User: Which surface of MitTx-beta, the basic phospholipase A2 homolog from Micrurus tener tener, does this 93-residue minibinder cover?

Target: NLNQFRLMIKCTNDRVWADFVDYGCYCVARDSNTPVDDLDRCCQAQKQCYDEAVKVHGCKPLVMFYSFECRYLASDLDCSGNNTKCRNFVCNCDRTATLCILTATYNRNNHKIDPSRCQ

Starting binder: NKEDLEELILLKFAISLLYPSDLDDEDVDDVFKMAIQVVDEFKDEYGDELKEIKKLRKDFLNGKKGTRKKLLKVLKKVYKRHKEIVREKKAKQ

Computed backbone of the complex, before any changes:
């Protein structure tokens, strides 16, 4: 769920998870039409991964608790400790989003934007 | 201050997860795990509540009824108190 995703961000990013909440049109776990930048596209891909988890695997990505390891380098996220296919899949949705966000530029002007820009 | 807001967001999120009617037992246990993980970050202030949530999870796993409602009450108590603490910190600045 969102707390494990928050802990992944905390382990890999200098920026607090709250700065990603309500970023662009997709961050975090929101559905929309058009991402506003590369960081927002990371969150769009995460939403699509969650949709696959629900539709194909019958998972509940917003409720589901999973485990992960964050090793010496912040980019070394490991989901292999999860005991179910659903937990492993959702963990990897968040892992992929975290690594994507790590390489994207944070644009302060895209935090808490007017909803009309997301139509 | 951003960490305080982050904590309030997570507590509100955990509370929101307890309202859907379609949760199975695995889902409810996952909410217990999240609640423990979140409140453990504040164990210096909410140590009694953390202990209570851990006991409620144990009771839930043993088949005791009503533990979901009790978890909701504890999380709302923590949320209300934490919200007051954040407001008091803001007023002193």
């Amino acid at each position: 769920n969102l707390n494990q995703f928050r802990l992944m961000i905390k382990c890999t990013n200098d920026r607090v998870w709250a700065d990603f909440v309500d970023y662009g049109c997709y961050c975090v776990a929101r559905d929309s039409n058009t991402p506003v930048d590369d960081l927002d596209r990371c969150c769009q891909a995460q939403k699509q991964c969650y949709d696959e988890a629900v539709k194909v695997h019958g998972c509940k990505p917003l409720v589901m608790f999973y485990s992960f390891e964050c090793r010496y380098l912040a980019s070394d996220l490991d989901c292999s400790g999860n005991n179910t296919k659903c937990r492993n899949f959702v963990c990897n949705c968040d892992r992929t989003a975290t690594l994507c966000i790590l390489t994207a530029t944070y644009n302060r002007n895209n935090h808490k934007i007017d909803p009309s820009r997301c139509q | 201050n951003k960490e305080d807001l982050e904590e309030l967001i997570l507590l509100k999120f955990a509370i929101s997860l307890l309202y859907p009617s379609d949760l199975d037992d695995e889902d409810v246990d996952d909410v217990f795990k999240m609640a423990i993980q979140v409140v453990d970050e504040f164990k210096d202030e909410y140590g009694d509540e953390l202990k209570e949530i851990k006991k409620l999870r144990k009771d839930f796993l043993n088949g005791k009824k009503g533990t979901r409602k009790k978890l909701l009450k504890v999380l709302k108590k923590v949320y209300k108190r934490h919200k007051e603490i954040v407001r008091e910190k803001k007023a002193k600045q």

Advisor: It covers the target's N-terminal helix, the stretch around W17, the loop from K60 to F65, and R87, using its first two helices and the loop between them. All structures and outcomes here are computed predictions about the interface, not measurements. Each trial is compared with the template, the best design up to that point.

User: Does V31->I/V38->I help or hurt binding?

Advisor: Neither, by prediction, so the starting binder remains the template. Both changes add a carbon on helix 2. I31 rests against target V63, which valine only grazes, while I38 meets target N3 as before. The extra bulk seems to fit without adding much.

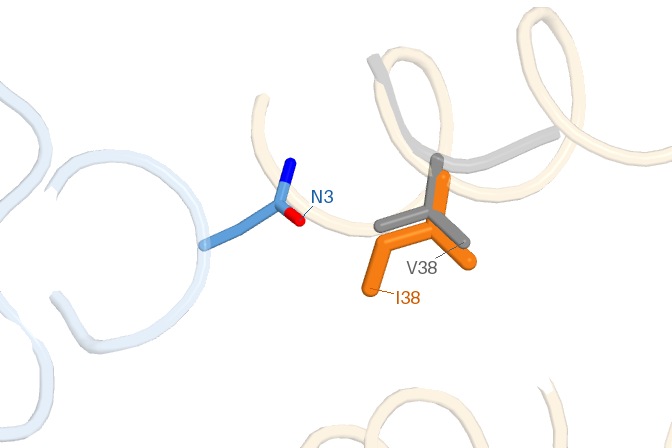
V38->I beside target N3, with the old side chain gray, the new one orange and the target blue. Dashes in these pictures mark polar contacts in a single prediction; the text counts only contacts that most of the models share.

User: Is binding increased, decreased or unchanged with L10->E/D27->W?

Advisor: Predicted binding is greatly decreased. In the template, L10 on helix 1 lies against target N3, R6 and W17, and D27 on helix 2 forms a salt bridge with target K60. The variant has no reliable placement, so its contacts are unknown. Burying a charge and losing the bridge are both plausible costs.

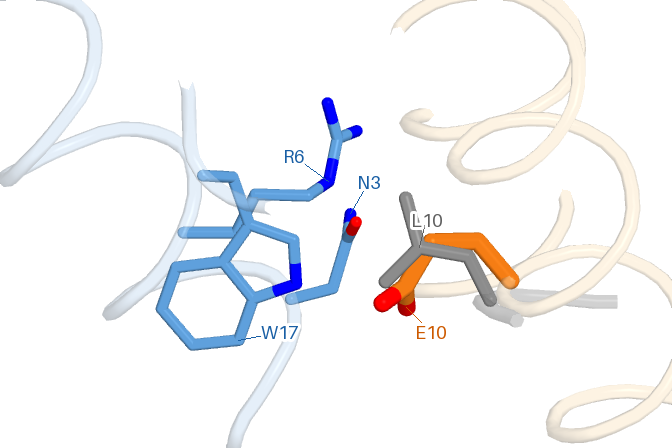
L10->E with target N3, R6 and W17.

User: Can K2->V/D30->Y/Q37->L out-bind the template?

Advisor: No, it is predicted to fall far short, with no dependable bound arrangement. The template's K2 pairs with target D19, its D30 with target R87 and the F65 backbone, and its Q37 hydrogen-bonds to target N3 and Q4. The replacements remove both charges and the amide, though their separate costs are unknown.

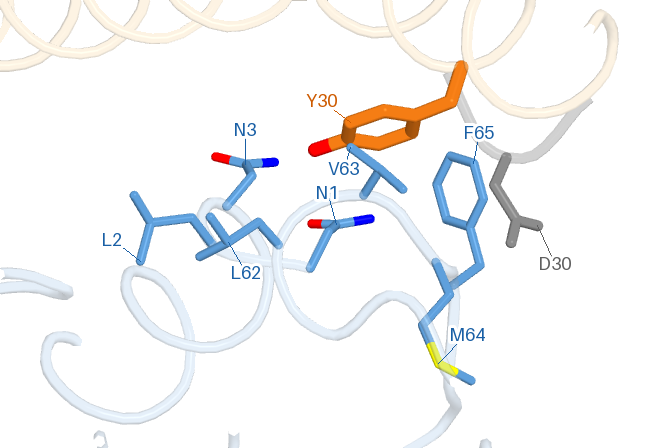
D30->Y with target N1 to N3 and L62 to F65.

User: Does V38->I/L72->K hurt or help?

Advisor: Neither, as modelled. Binder I38 keeps valine's contact with target N3, and position 72 on helix 3 has no lasting target contact as leucine or lysine. The template stays.

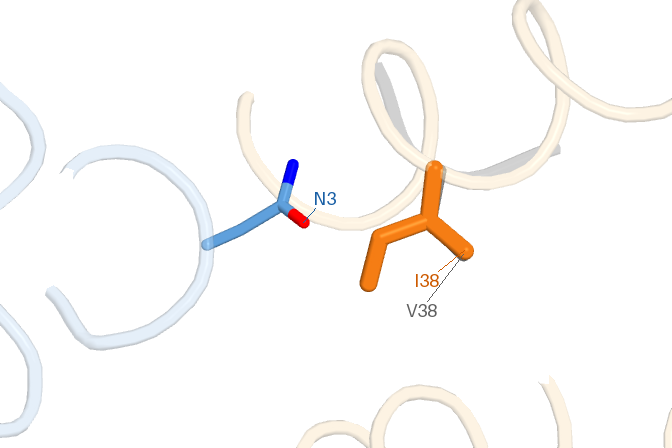
V38->I next to target N3.

User: How would you classify the effect of K2->D/Q37->F?

Advisor: Expected binding is sharply decreased. Near the start of helix 1, D2 loses the salt bridge to target D19. F37 on helix 2 touches target N3 and L7, but its ring cannot make glutamine's hydrogen bonds. Binder E6 also loses its bonds to the target backbone, so the damage may extend beyond the changed positions.

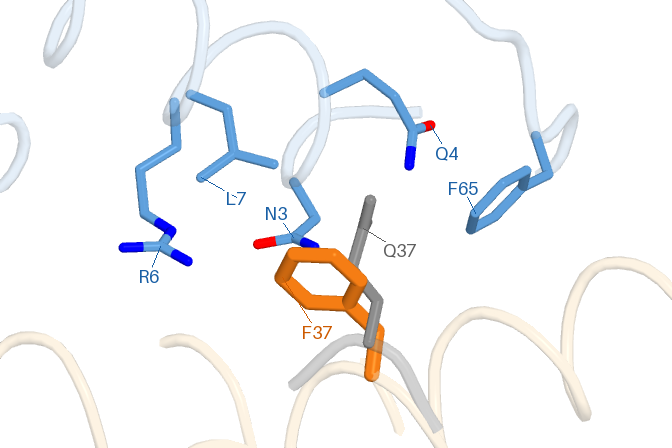
Q37->F among target N3, Q4, R6, L7 and F65.

User: Can M34->H/Q37->E beat the template?

Advisor: No, its computed binding is far weaker. On helix 2, H34 keeps methionine's contacts with target N1 and N3 and adds a hydrogen bond to N1, while E37 retains glutamine's partners. These local contacts don't explain the drop. Helix 1 may instead be loosened, since binder E6 loses its backbone bonds and binder I9 leaves target W17.

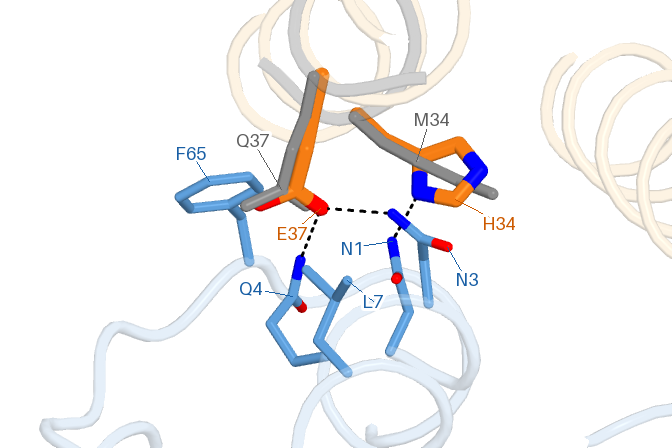
M34->H/Q37->E with target N1, N3, Q4, L7 and F65.

User: Is L17->F/M34->Y a help or a hindrance?

Advisor: A large hindrance to predicted binding. F17 on helix 1 reaches target L62 as well as V63, and Y34 still meets target N1 and N3. However, binder D27 loses target V63, and binder Q37 loses target L7. One or both rings may be displacing neighbors.

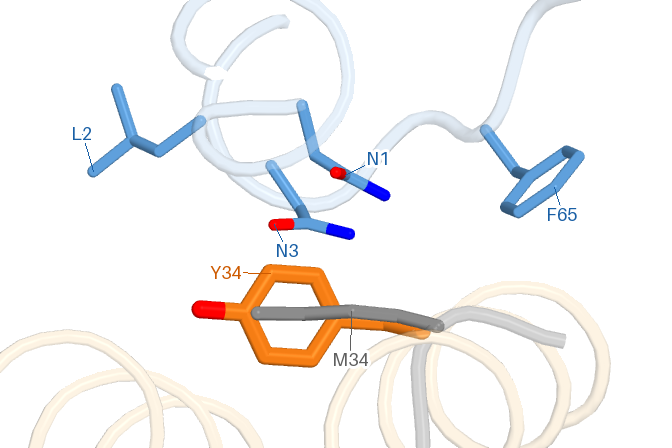
M34->Y with target N1, L2, N3 and F65.

User: Does binding rise, fall or hold with E6->Q/E26->Y/D27->M?

Advisor: It is expected to fall steeply. The three binder acids form salt bridges with target R6, R87 and K60, respectively. Q6 keeps a hydrogen bond to the target's A18 backbone, Y26 makes one to target R87, and M27 lies along target K60, V63 and M64. All three bridges are gone, suggesting that neutral contact is a poor substitute for charge pairing here.

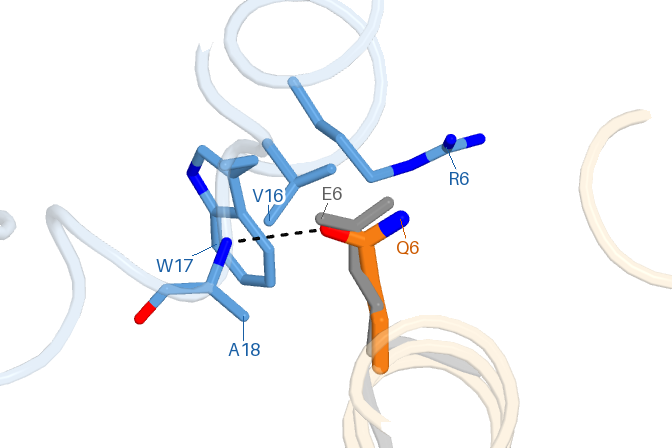
E6->Q with target R6, V16, W17 and A18.

User: Could K2->N/D27->I/D30->M bind better than the template?

Advisor: No, it trails far behind in the prediction. Binder N2 gives up the bridge to target D19. I27 still touches target K60 without pairing with its charge, and M30 trades bonds to target R87 and the F65 backbone for contact with V63. This target loop appears to need polar partners despite its hydrophobic side chains.

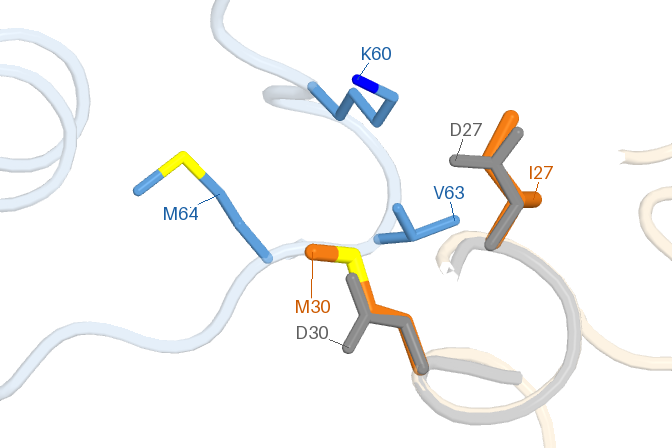
D27->I/D30->M with target K60, V63 and M64, the old binder laid onto the new pose.

User: Does D27->L/D30->L/E41->W help or hurt?

Advisor: It hurts modelled binding severely, and the binder sits differently. Helix 2 loses its bridges to target K60, R87 and R6. L27 now meets target D22 and R30, L30 meets target A29 and L62, and W41 lands on target V63 and F65. The acids probably help set the helix's position.

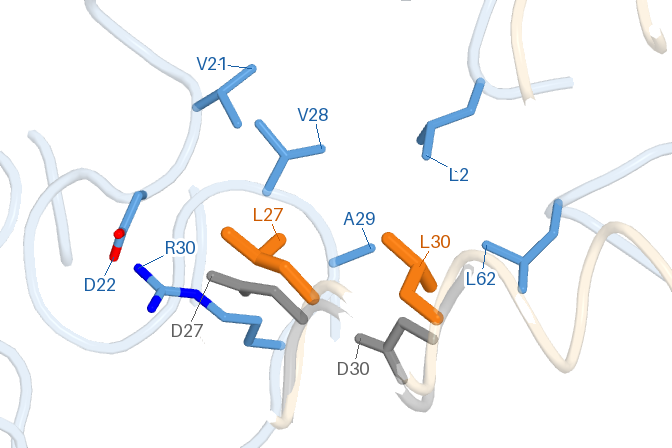
D27->L/D30->L near target D22, A29, R30 and L62, with the old binder superimposed on the new pose.

User: Is binding increased, decreased or unchanged by I9->V/L10->D/K33->I?

Advisor: Greatly decreased, by prediction, and no trustworthy complex emerges. The template's I9 and L10 both lean on target W17, while its K33 touches target F65. Removing that lysine's charge near target R87 might seem useful, but any benefit is hidden. An acid at binder position 10 is again a suspect.

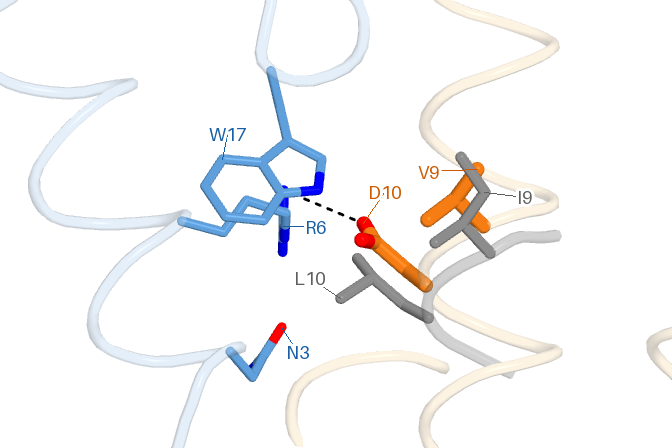
I9->V/L10->D with target N3, R6 and W17.

User: Can F13->H/D24->N/K92->A out-bind the template?

Advisor: Yes, by a slight predicted margin, and it becomes the template. H13 on helix 1 keeps phenylalanine's contact with target L2 and adds a hydrogen bond to the target's L62 backbone. That bond may contribute, since binder loop position 24 only brushes target K60 either way, and position 92 on helix 3 stays off the interface.

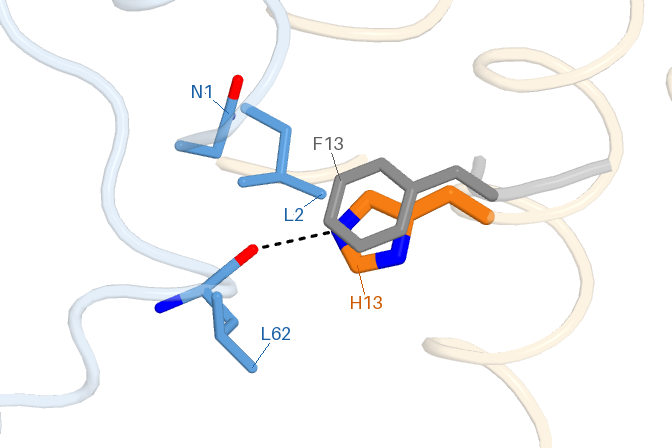
F13->H with target N1, L2 and L62.

User: Does E7->F/H13->F/F60->H hurt or help?

Advisor: It helps predicted binding, and all three changes carry forward. The restored F13 exchanges histidine's hydrogen bond for packing against target L62, still touching target L2. Binder positions 7 and 60, on helices 1 and 2, make no stable target contact before or after. Because F13 merely returns to the starting residue, the other changes probably matter, in ways the contacts don't show.

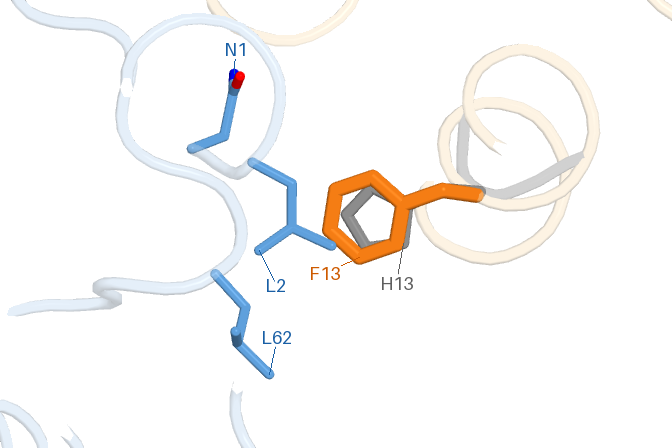
H13->F with target N1, L2 and L62.

User: Which way does binding move with M34->Q/K73->S/V78->I?

Advisor: Computed binding decreases, so the template stays. Binder Q34 gains a hydrogen bond to target N1 but loses methionine's contact with target N3. The other two changes lie on helix 3, off the interface. Methionine's flexible, nonpolar packing may be worth more than the added bond.

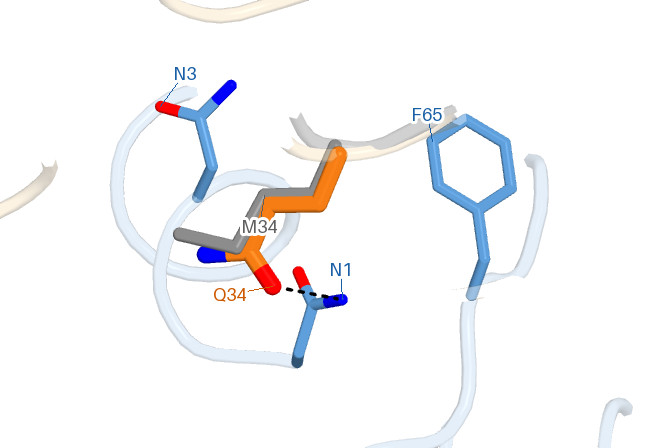
M34->Q with target N1, N3 and F65.

User: Can L5->F/E6->L/V38->N outdo the template?

Advisor: No, it is expected to bind far more weakly. Binder L6 still touches target R6 and W17, but loses the salt bridge and the bonds to the target's W17 and A18 backbone. F5 loses a faint contact with target A18, while N38 gains a hydrogen bond to target N3. Losing the glutamate is the likeliest cause.

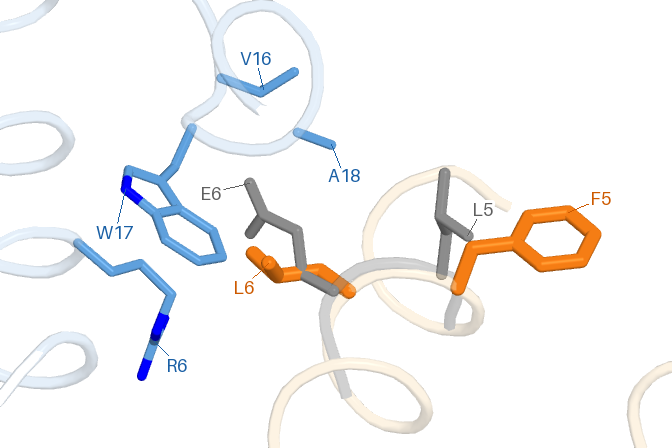
L5->F/E6->L with target R6, V16, W17 and A18.

User: Does F7->M/F13->N/V38->I help or hurt?

Advisor: Neither, in the prediction, so the template is kept. Binder N13 loses the ring's contact with target L62 and only skims L2, I38 just reaches target N3, and position 7 remains uninvolved. Binder I9 and L10 pick up target V21 and L2, respectively, which may compensate.

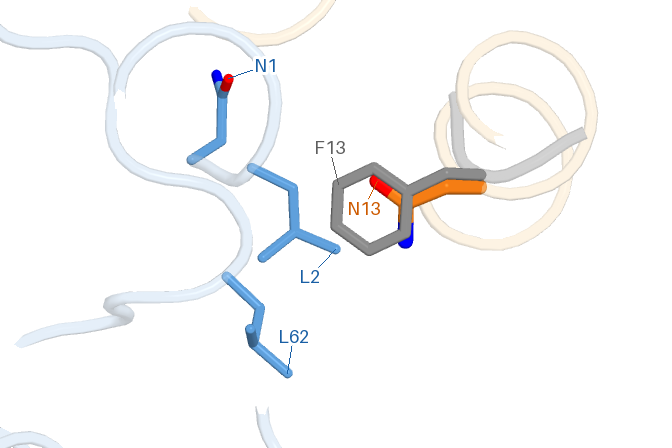
F13->N with target N1, L2 and L62.

User: Is binding increased, decreased or unchanged with P20->R/V86->A?

Advisor: Slightly increased, as modelled, and both changes enter the template. In the binder's loop, R20 reaches target V63, where proline makes no steady contact. Position 86 on helix 3 stays clear of the target. Arginine's long side chain may add useful packing, though its effect isn't isolated.

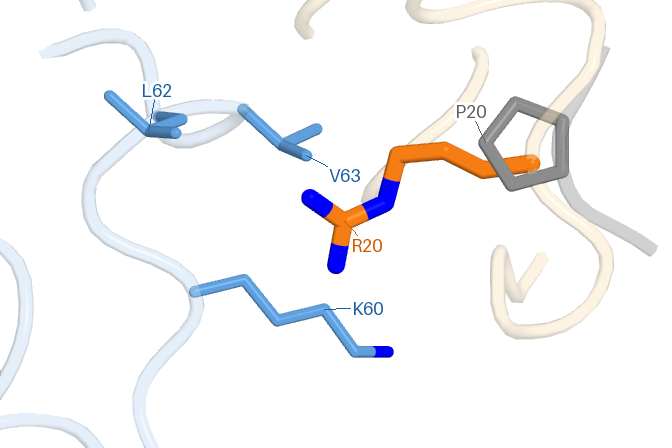
P20->R with target K60, L62 and V63.

User: Can D40->K/V78->I/R81->K out-bind the template?

Advisor: No, the prediction is a tie, and the template stands. Binder position 40 on helix 2 and positions 78 and 81 on helix 3 have no persistent target contact in either design, which may be why even a charge reversal is tolerated.

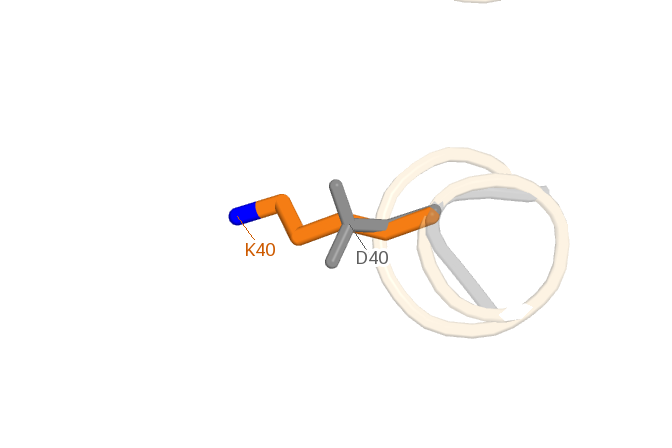
D40->K, with no target residue close enough to be drawn.

User: Which design is best overall, and what does this target want?

Advisor: The best carries E7->F/P20->R/D24->N/F60->H/V86->A/K92->A and is predicted to bind far better than the starting binder. Of these residues only R20 makes a firm target contact, so direct contacts explain little of the gain.

Its sequence: NKEDLEFLILLKFAISLLYRSDLNDEDVDDVFKMAIQVVDEFKDEYGDELKEIKKLRKDHLNGKKGTRKKLLKVLKKVYKRHKEIAREKKAAQ

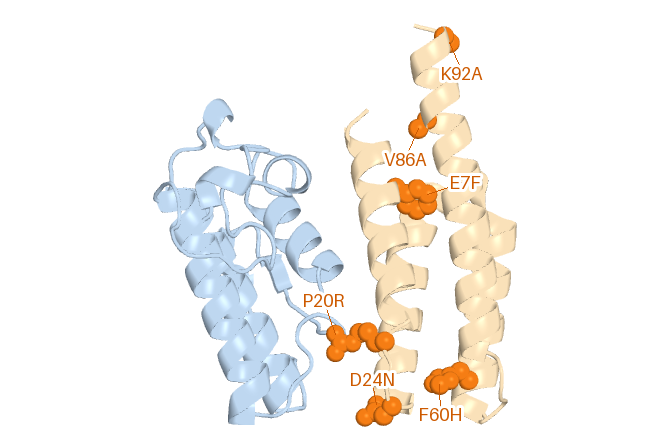
The final complex, with the target pale blue, the binder pale orange and side chains that differ from the start as orange spheres.

The predictions favor acids facing the target's basic residues: binder E6 and E41 at target R6, D27 at target K60, and E26 and D30 at target R87. Binder E6 and D30 also hold the target backbone. Alongside them, the predictions favor binder K2 opposite target D19 and the Q37 amide at target N3 and Q4.

Between these polar contacts, the favored packing is nonpolar: binder I9 and L10 on target W17, L17 and L23 on target V63, and M34 on target N1 and N3. Binder position 13 is more forgiving, and positions 31 and 38 accept valine or isoleucine.

Because the changes come in groups, each preference is an inference. On that basis, the predictions argue against acids at binder position 10, neutral replacements for the bridging acids, rings or glutamine at 34, and giving up K2 or Q37.